User: A loop glutamate, just beyond a short helix, stands out in this site on the BON domain-containing protein from Salinibacterium hongtaonis.
The target: MIDRGVERDSIVTSPLFEIVIKGTLSDPVAALLEGFRVTEVASGWTHLVGPIPDQARLQGILSVFSYLNIELVSVNPVTHP
The starting antibody Fv: VH: QVQLVQSGAEVKKPGSSVKVSCKASGGSILAGRISWVRQAPGQGLEWMGWIYPLLGTTNYAQKFQGRVIITADESSNTAYMELNSLKSEDTAVYYCAKERPYNSSEKVITKGNAFGIWGQGTMVTVSS VL: DIVLTQTPLSLPVSLGDQASISCRSSQSVLDNFGINLFHWYLQKPGQSPKLLIYKASNRYSGVPDRFSGSGSGTDFTLKISRVEAEDLGVYFCSQTDYDARTTFGAGTKLELK

The two are predicted to dock like this:
């Protein structure tokens, strides 16, 4: 399957998570979270929603946040209506 | 505000290797991908590959697969491009380039991004 | 492989002219969010390329408002409303794919008549 397999299979998506961090989105963190949408920037917090396909990806994100001293507020799966 | 400064010009013999450095200042090498792009004399721009230093991943153009090695060293804030088995057609100016900074007015962090910051270029001449 | 075809390859102008450069992609450059992963660069003689327009229509920092980009999907246009001497050089269109792999058009040389 080609690099465009994601496009052809766009209806097949990774589980979505909401990530909330304190502060604004810095360049290293933005680069880490490609494919995320910024849903809210309020009260000194940044809310993002995006795909986290598996636990290894989540662990990788958390490790990088720790390395960069990013203050994580929450990580929650996005629940469906 | 991020600046990229590359190593100086090099003259190489066919069959040898070259390693060009690209040092970032005013920002971290970890911020997004660093690409290498070359331009043969009188020719257009040719993308060679990228490194994503934060994740330690690379992606190479098929033409250069097996000959190019792109690395990054966080402690020196420097990326490197090594091209092996040099031929005369590898004579070119080699640029490093970084993706433009994230703009908070953007609601989606896209996977593809434009090159907002370019090094000054490194001339590599391959001749007998 | 996405191929970008620029027209014209050479565009002679007088200062103050309006200039228009086209780029056509062999495949759509829209991503899953409807964003065109398509960009324009200017390379002045003896210099590195510089970003002008990103994501089809957004002027990069420091780019004068006489530059505008338009188009979507496969057909893109860069316009210069009044050409100035500092605008001369080679214009490259570019796309990036989902793997952040990049291709460039062959370039359009904007030069004095």
């Amino acid at each position: 399957m080609i690099d465009r397999g994601v496009e052809r299979d766009s209806i097949v998506t990774s589980p979505l998570f909401e990530i909330v961090i304190k502060g604004t989105l810095s360049d290293p963190v933005a680069a880490l979270l490609e494919g995320f949408r910024v849903t809210e920037v309020a009260s000194g917090w940044t809310h993002l929603v995006g795909p986290i396909p598996d636990q290894a990806r989540l662990q990788g994100i958390l490790s990088v946040f720790s390395y960069l001293n990013i203050e994580l507020v929450s990580v929650n799966p996005v629940t469906h209506p | 505000q991020v600046q990229l400064v590359q190593s100086g010009a090099e003259v190489k013999k066919p069959g040898s290797s070259v390693k060009v450095s690209c040092k970032a200042s005013g920002g971290s090498i970890l911020a997004g991908r660093i690409s290498w792009v070359r331009q043969a004399p009188g020719q257009g721009l040719e993308w060679m590959g990228w490194i994503y230093p934060l994740l330690g991943t690379t992606n190479y153009a098929q033409k250069f697969q097996g000959r190019v090695i792109i690395t990054a060293d966080e402690s020196s804030n420097t990326a490197y491009m090594e091209l092996n088995s040099l031929k005369s057609e590898d004579t070119a100016v080699y640029y490093c380039a970084k993706e433009r900074p994230y703009n908070s007015s953007e609601k989606v962090i896209t996977k593809g991004n434009a090159f907002g910051i370019w090094g000054q270029g490194t001339m590599v001449t391959v001749s007998s | 492989d996405i191929v970008l075809t620029q027209t014209p390859l050479s565009l002679p102008v007088s200062l103050g002219d309006q200039a228009s450069i086209s780029c056509r992609s062999s495949q759509s450059v829209l991503d899953n969010f409807g964003i065109n992963l398509f960009h324009w660069y200017l390379q002045k003689p003896g210099q590195s390329p510089k970003l002008l327009i990103y994501k089809a229509s957004n002027r990069y920092s420091g780019v004068p408002d006489r530059f505008s980009g338009s188009g979507s999907g496969t057909d893109f246009t860069l316009k210069i409303s009044r050409v100035e001497a500092e605008d001369l050089g080679v214009y490259f269109c570019s796309q990036t794919d989902y793997d952040a792999r990049t291709t460039f058009g062959a370039g359009t040389k904007l030069e004095l008549k």
What meets that glutamate?

Advisor: Glu34 forms a salt bridge with H:Arg33 and also lies near the like-charged H:Glu99. H: and L: mark the antibody's heavy and light chains, each numbered sequentially; target residues have no prefix. Every structure and binding effect here is computed, not measured.

User: Take the best design so far as the template for each step. Evaluate L:N32D.

Advisor: It probably matches the template, which stays. In CDR-L1, L:Asn32 only grazes Glu7 and aspartate makes no lasting contact, so little seems at stake.

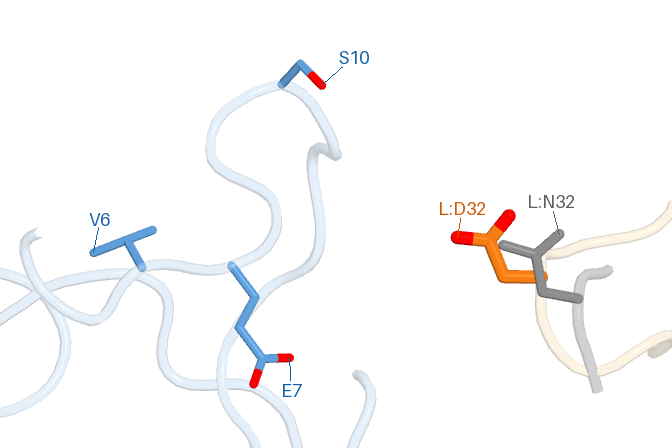
L:N32D near Val6, Glu7 and Ser10, with the old side chain gray, the new one orange and target residues blue. The close-ups each come from a single predicted structure, whose polar contacts are dashed; some don't hold up in repeat predictions, and the text doesn't count them.

User: My colleague thinks H:I109V/L:D99N binds more poorly. Is that true?

Advisor: Yes, so the prediction says. H:Ile109 in CDR-H3 nestles against Leu25, Ala30, Leu33 and Glu34, with backbone hydrogen bonds to Gly35 and Phe36; L:Asp99 has no stable contact. The variant cannot be placed reliably. Valine may underfill the hydrophobic patch, though neither replacement is isolated.

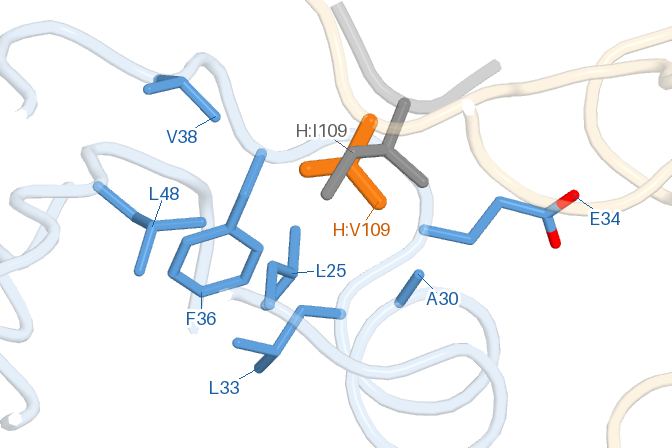
H:I109V among Leu25, Ala30, Leu33 and Phe36.

User: With H:L55F, would binding get stronger?

Advisor: No, it is predicted to weaken. H:Leu55 in CDR-H2 just brushes Leu32, and phenylalanine leaves the binding geometry uncertain. The ring may be too bulky.

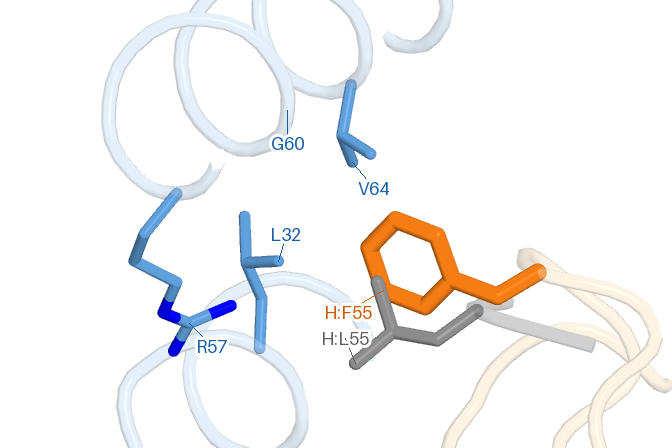
H:L55F near Leu32, Gly60 and Val64.

User: If H:P101H were built, would it beat the template?

Advisor: Most likely, yes, and it becomes the template. The CDR-H3 proline hardly reaches Asp27, whereas histidine rests against it and forms a hydrogen bond, plausibly because its ring offers the donor proline lacks. H:Leu55 also gains Val64, and H:Tyr52 trades its hydrogen bond to Leu32 for packing.

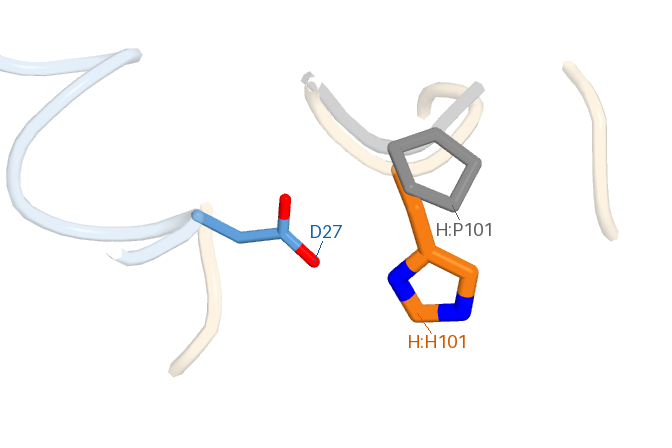
H:P101H beside Asp27.

User: How does H:L55V affect the bound state?

Advisor: It is destabilised in the model. Leucine now lies against Gly60 and Val64, which valine seems too short to reach. H:Tyr52 recovers its bond to the Leu32 backbone, evidently without compensating.

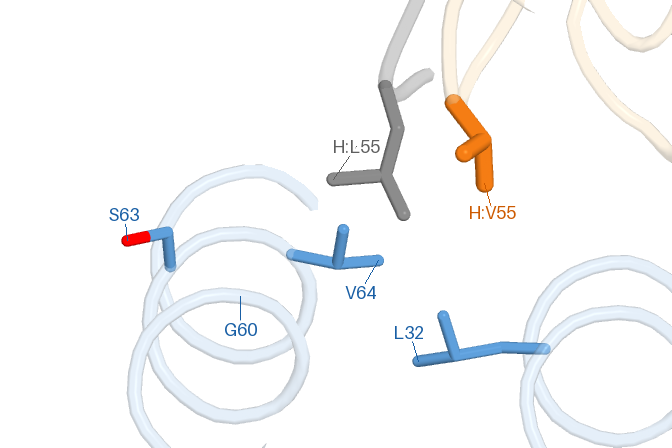
H:L55V near Gly60 and Val64.

User: Evaluate H:Y52F/H:K111L.

Advisor: It probably underperforms the template by a wide margin, and no dependable pose emerges. In the template, H:Tyr52 bonds to the Pro28 backbone and touches Leu32, while H:Lys111 leans on Glu34. The pair removes a hydroxyl and a positive charge; either loss could matter.

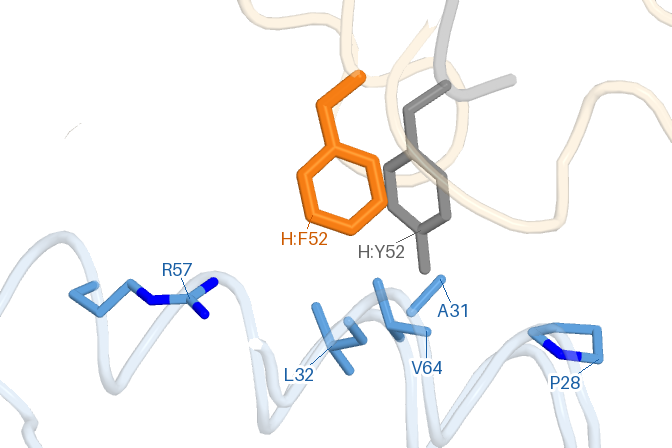
H:Y52F near Pro28, Ala31 and Leu32.

User: Is my colleague right that H:A31G/H:Y102V binds more poorly?

Advisor: No, predicted binding is comparable, and the template stays. Alanine and glycine at H:31 both skim Asp27 and Pro28. H:Val102 keeps tyrosine's contact with Ala30 but loses Leu25 and the backbone bond to Asp27. Packing on Tyr67 also fades, while H:Tyr52 gains bonds to the Ala31 and Leu32 backbones, perhaps balancing the losses.

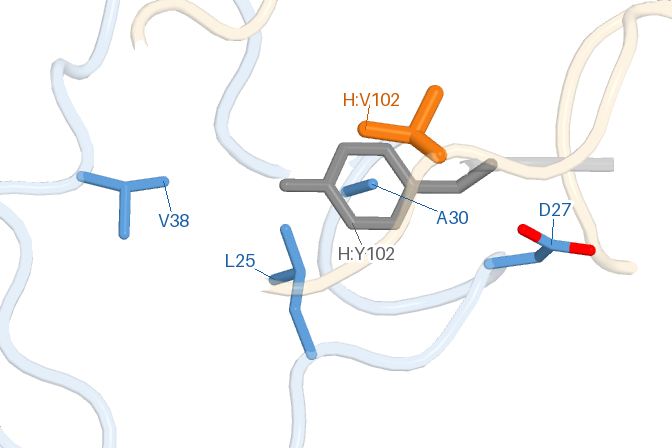
H:Y102V near Leu25, Asp27 and Ala30.

User: Would H:L55F strengthen binding now that H:His101 is present?

Advisor: No, it is expected to weaken sharply. Leucine's fit against Gly60 and Val64 gives way to an unresolved pose. Since valine also falls short, this spot appears sensitive to size.

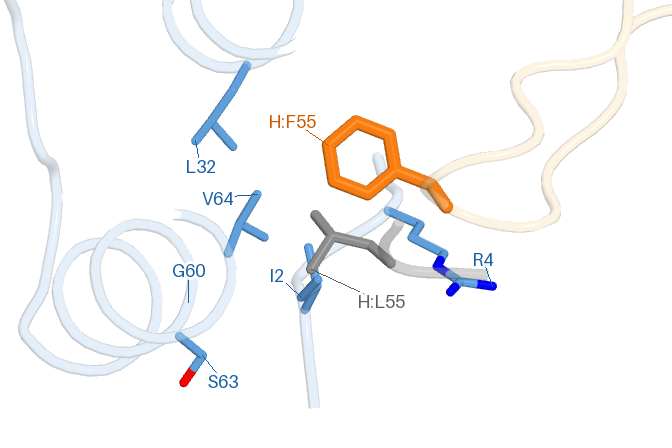
H:L55F near Leu32, Gly60, Ser63 and Val64.

User: Would an L:F33L variant beat the template?

Advisor: Probably not; it would fall far short. L:Phe33 in CDR-L1 covers Gly35 and Arg37, and leucine yields no trustworthy complex. A flat ring likely suits the backbone that glycine leaves exposed.

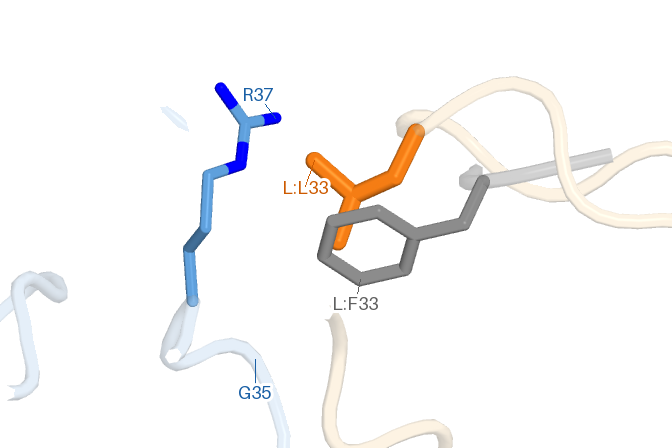
L:F33L beside Gly35 and Arg37.

User: How would you characterise the impact of H:Y102E?

Advisor: The modelled bound state is destabilised. Tyrosine touches Leu25 and Ala30, its backbone bonding to Asp27; glutamate leaves the pose in doubt. Repulsion from Asp27 or Glu34 is a reasonable explanation.

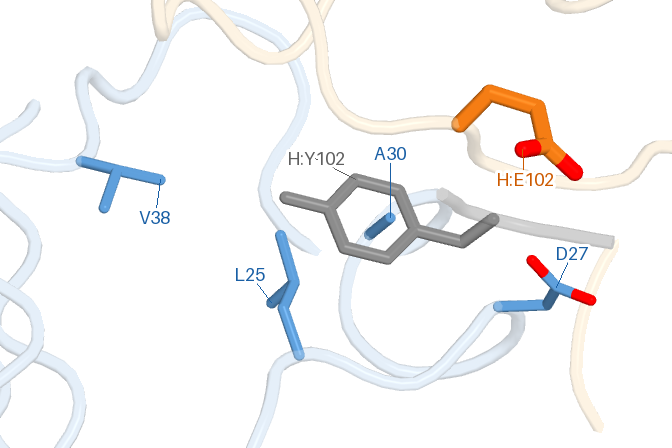
H:Y102E near Leu25, Asp27 and Ala30.

User: Evaluate H:L54F/H:T110L/H:K111T.

Advisor: It probably does far worse than the template. H:Leu54 sits against the helical patch of Val64, Tyr67 and Leu68, H:Thr110 grazes Glu34, and H:Lys111 rests on it. The variant has no clear placement. Phenylalanine might crowd the helix, but the three effects cannot be separated.

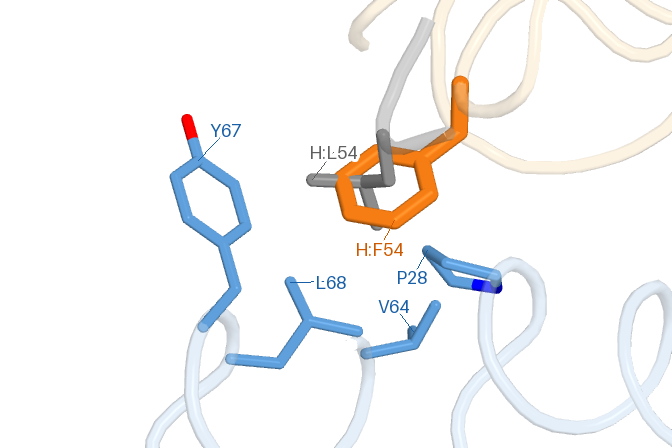
H:L54F near Val64, Tyr67 and Leu68.

User: My colleague expects poorer binding from H:Y102R. Do you agree?

Advisor: No, it is predicted to bind more strongly and becomes the template. Arginine gives up tyrosine's packing and backbone bond, only brushing Leu25, Asp27, Ala30 and Val38, and H:Leu55 loses Val64. These contacts don't explain the gain. Attraction to an acidic surface might, which would also fit glutamate's poor showing.

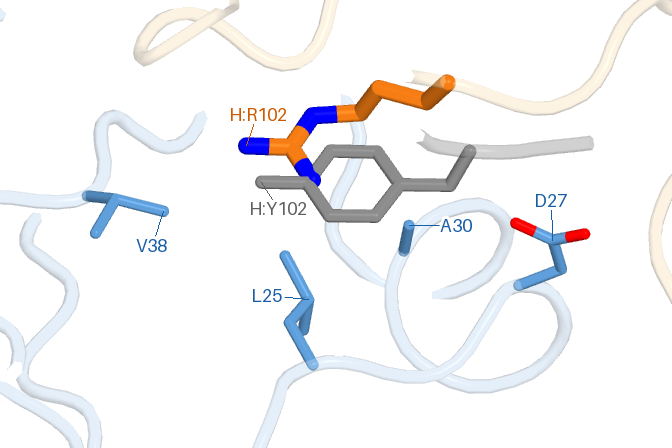
H:Y102R near Leu25, Asp27, Ala30 and Val38.

User: If the binder carried H:K111V/L:F33Y, would binding get stronger?

Advisor: Yes, by prediction, and both replacements carry forward. Valine lies against Glu34 as lysine does, so a charge seems unnecessary there. L:Tyr33 keeps the ring on Gly35, hydrogen-bonds to its backbone and reaches Arg37. Either change could supply the gain.

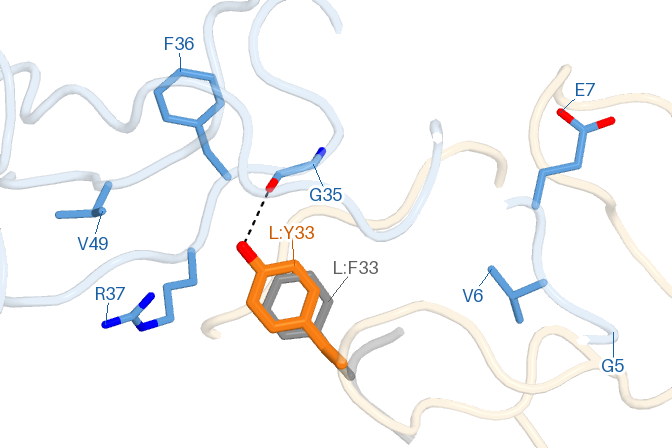
L:F33Y near Gly35, Phe36 and Arg37.

User: Would L:Y33L beat that template?

Advisor: Probably not; it would trail badly. Leucine still touches Gly35 but loses the hydrogen bond and Arg37. Having fared poorly against both phenylalanine and tyrosine, it points to a need for an aromatic ring.

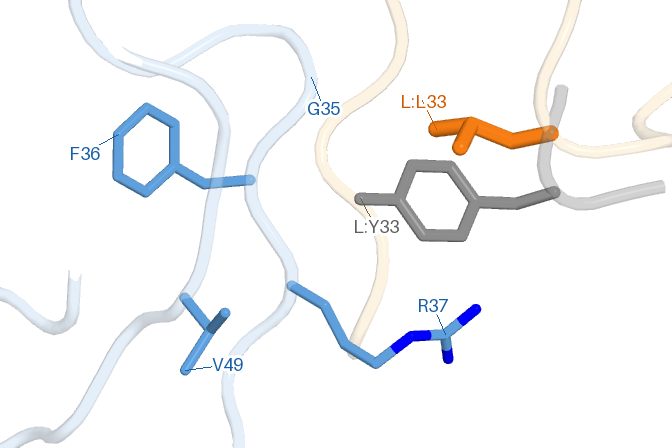
L:Y33L near Gly35 and Arg37.

User: What does H:V111I/L:A100P do to the bound state?

Advisor: It is predicted to stabilise it, giving a new template. Isoleucine stays against Glu34, and neither residue at L:100 holds a target contact. Glu34 gains a salt bridge from H:Arg102 and a hydrogen bond from the H:Gly112 backbone. CDR-H3 may settle more favourably, though neither replacement can be credited alone.

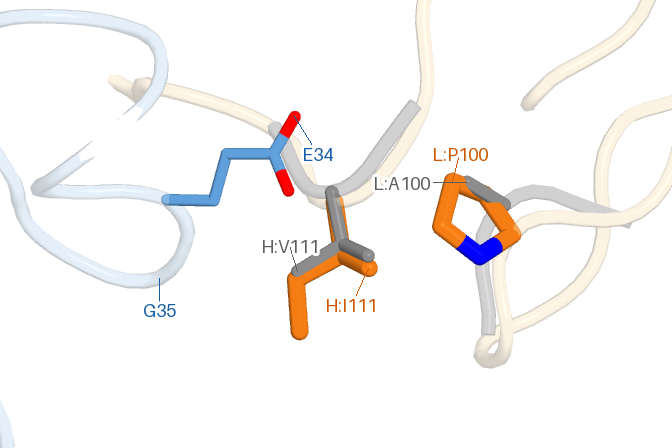
H:V111I/L:A100P, with Glu34 and Gly35.

User: Evaluate H:I109L/L:Y33F.

Advisor: It probably matches the template, which is kept. Leucine preserves isoleucine's backbone bonds and hydrophobic partners but lets go of Glu34. Phenylalanine loses the hydrogen bond to Gly35 yet covers it and Arg37. H:Gly112 also loses its bond, and L:Asp99 nears the like-charged Glu7. The retained packing may be what keeps the designs level.

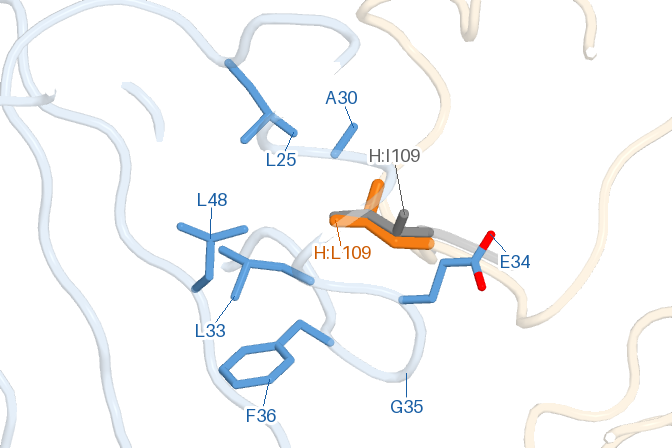
H:I109L among Leu25, Ala30, Leu33 and Phe36.

User: Does H:I109L/L:Y33F/L:Y98K bind more poorly, as my colleague thinks?

Advisor: No, it is predicted to bind more strongly and becomes the template. H:Leu109 and L:Phe33 behave as in the previous step, so the difference points to L:Y98K in CDR-L3. Neither tyrosine nor lysine there touches the target steadily, leaving the contacts no explanation to offer. Longer-range attraction to acidic residues is one possibility.

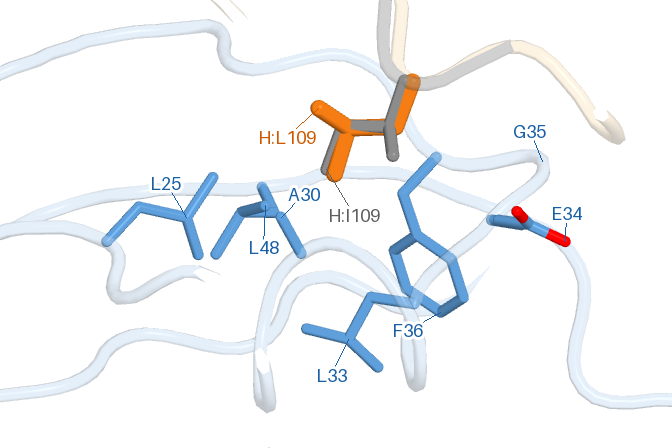
H:I109L near Leu25, Ala30, Leu33 and Phe36.

User: Which design is best overall?

Advisor: That one, carrying H:P101H/H:Y102R/H:I109L/H:K111I/L:Y98K/L:A100P. It is predicted to bind far better than the start, with a confidently modelled interface.
Its sequence: VH: QVQLVQSGAEVKKPGSSVKVSCKASGGSILAGRISWVRQAPGQGLEWMGWIYPLLGTTNYAQKFQGRVIITADESSNTAYMELNSLKSEDTAVYYCAKERHRNSSEKVLTIGNAFGIWGQGTMVTVSS VL: DIVLTQTPLSLPVSLGDQASISCRSSQSVLDNFGINLFHWYLQKPGQSPKLLIYKASNRYSGVPDRFSGSGSGTDFTLKISRVEAEDLGVYFCSQTDKDPRTTFGAGTKLELK

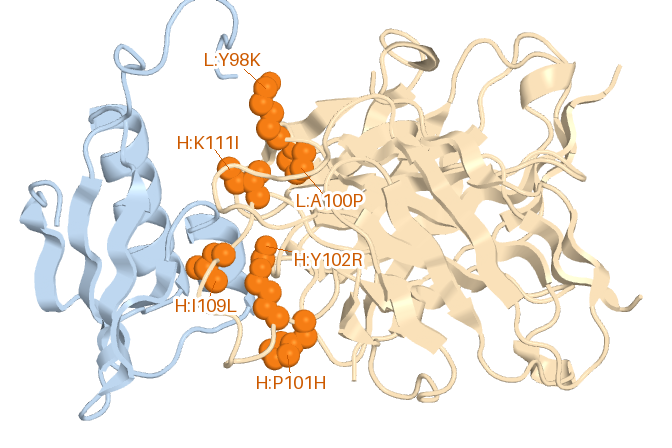
The final complex, with the target pale blue, the binder pale orange and side chains that differ from the start as orange spheres.

User: What does this target want from a binder?

Advisor: The predictions favour meeting its acidic residues with donors and positive charge: histidine at H:101 for Asp27, and arginines at H:33 and H:102 for Glu34. CDR-H3 bonds backbone to backbone with Gly35, Phe36 and Val38, while leucine or isoleucine at H:109 fills the patch of Leu25, Ala30 and Leu33. Isoleucine serves at H:111, and L:33 needs an aromatic ring over Gly35 and Arg37.

The best model also keeps H:Tyr52 bonded to the Leu32 backbone, H:Leu54 against Val64, Tyr67 and Leu68, and H:Glu74 bonded to Tyr67. Lysine at L:98 appears to help indirectly.

The predictions argue against glutamate at H:102, leucine at L:33, and phenylalanine or valine at H:55. Valine at H:109 and phenylalanine at H:52 or H:54 are suspect too, though each appears only alongside other replacements.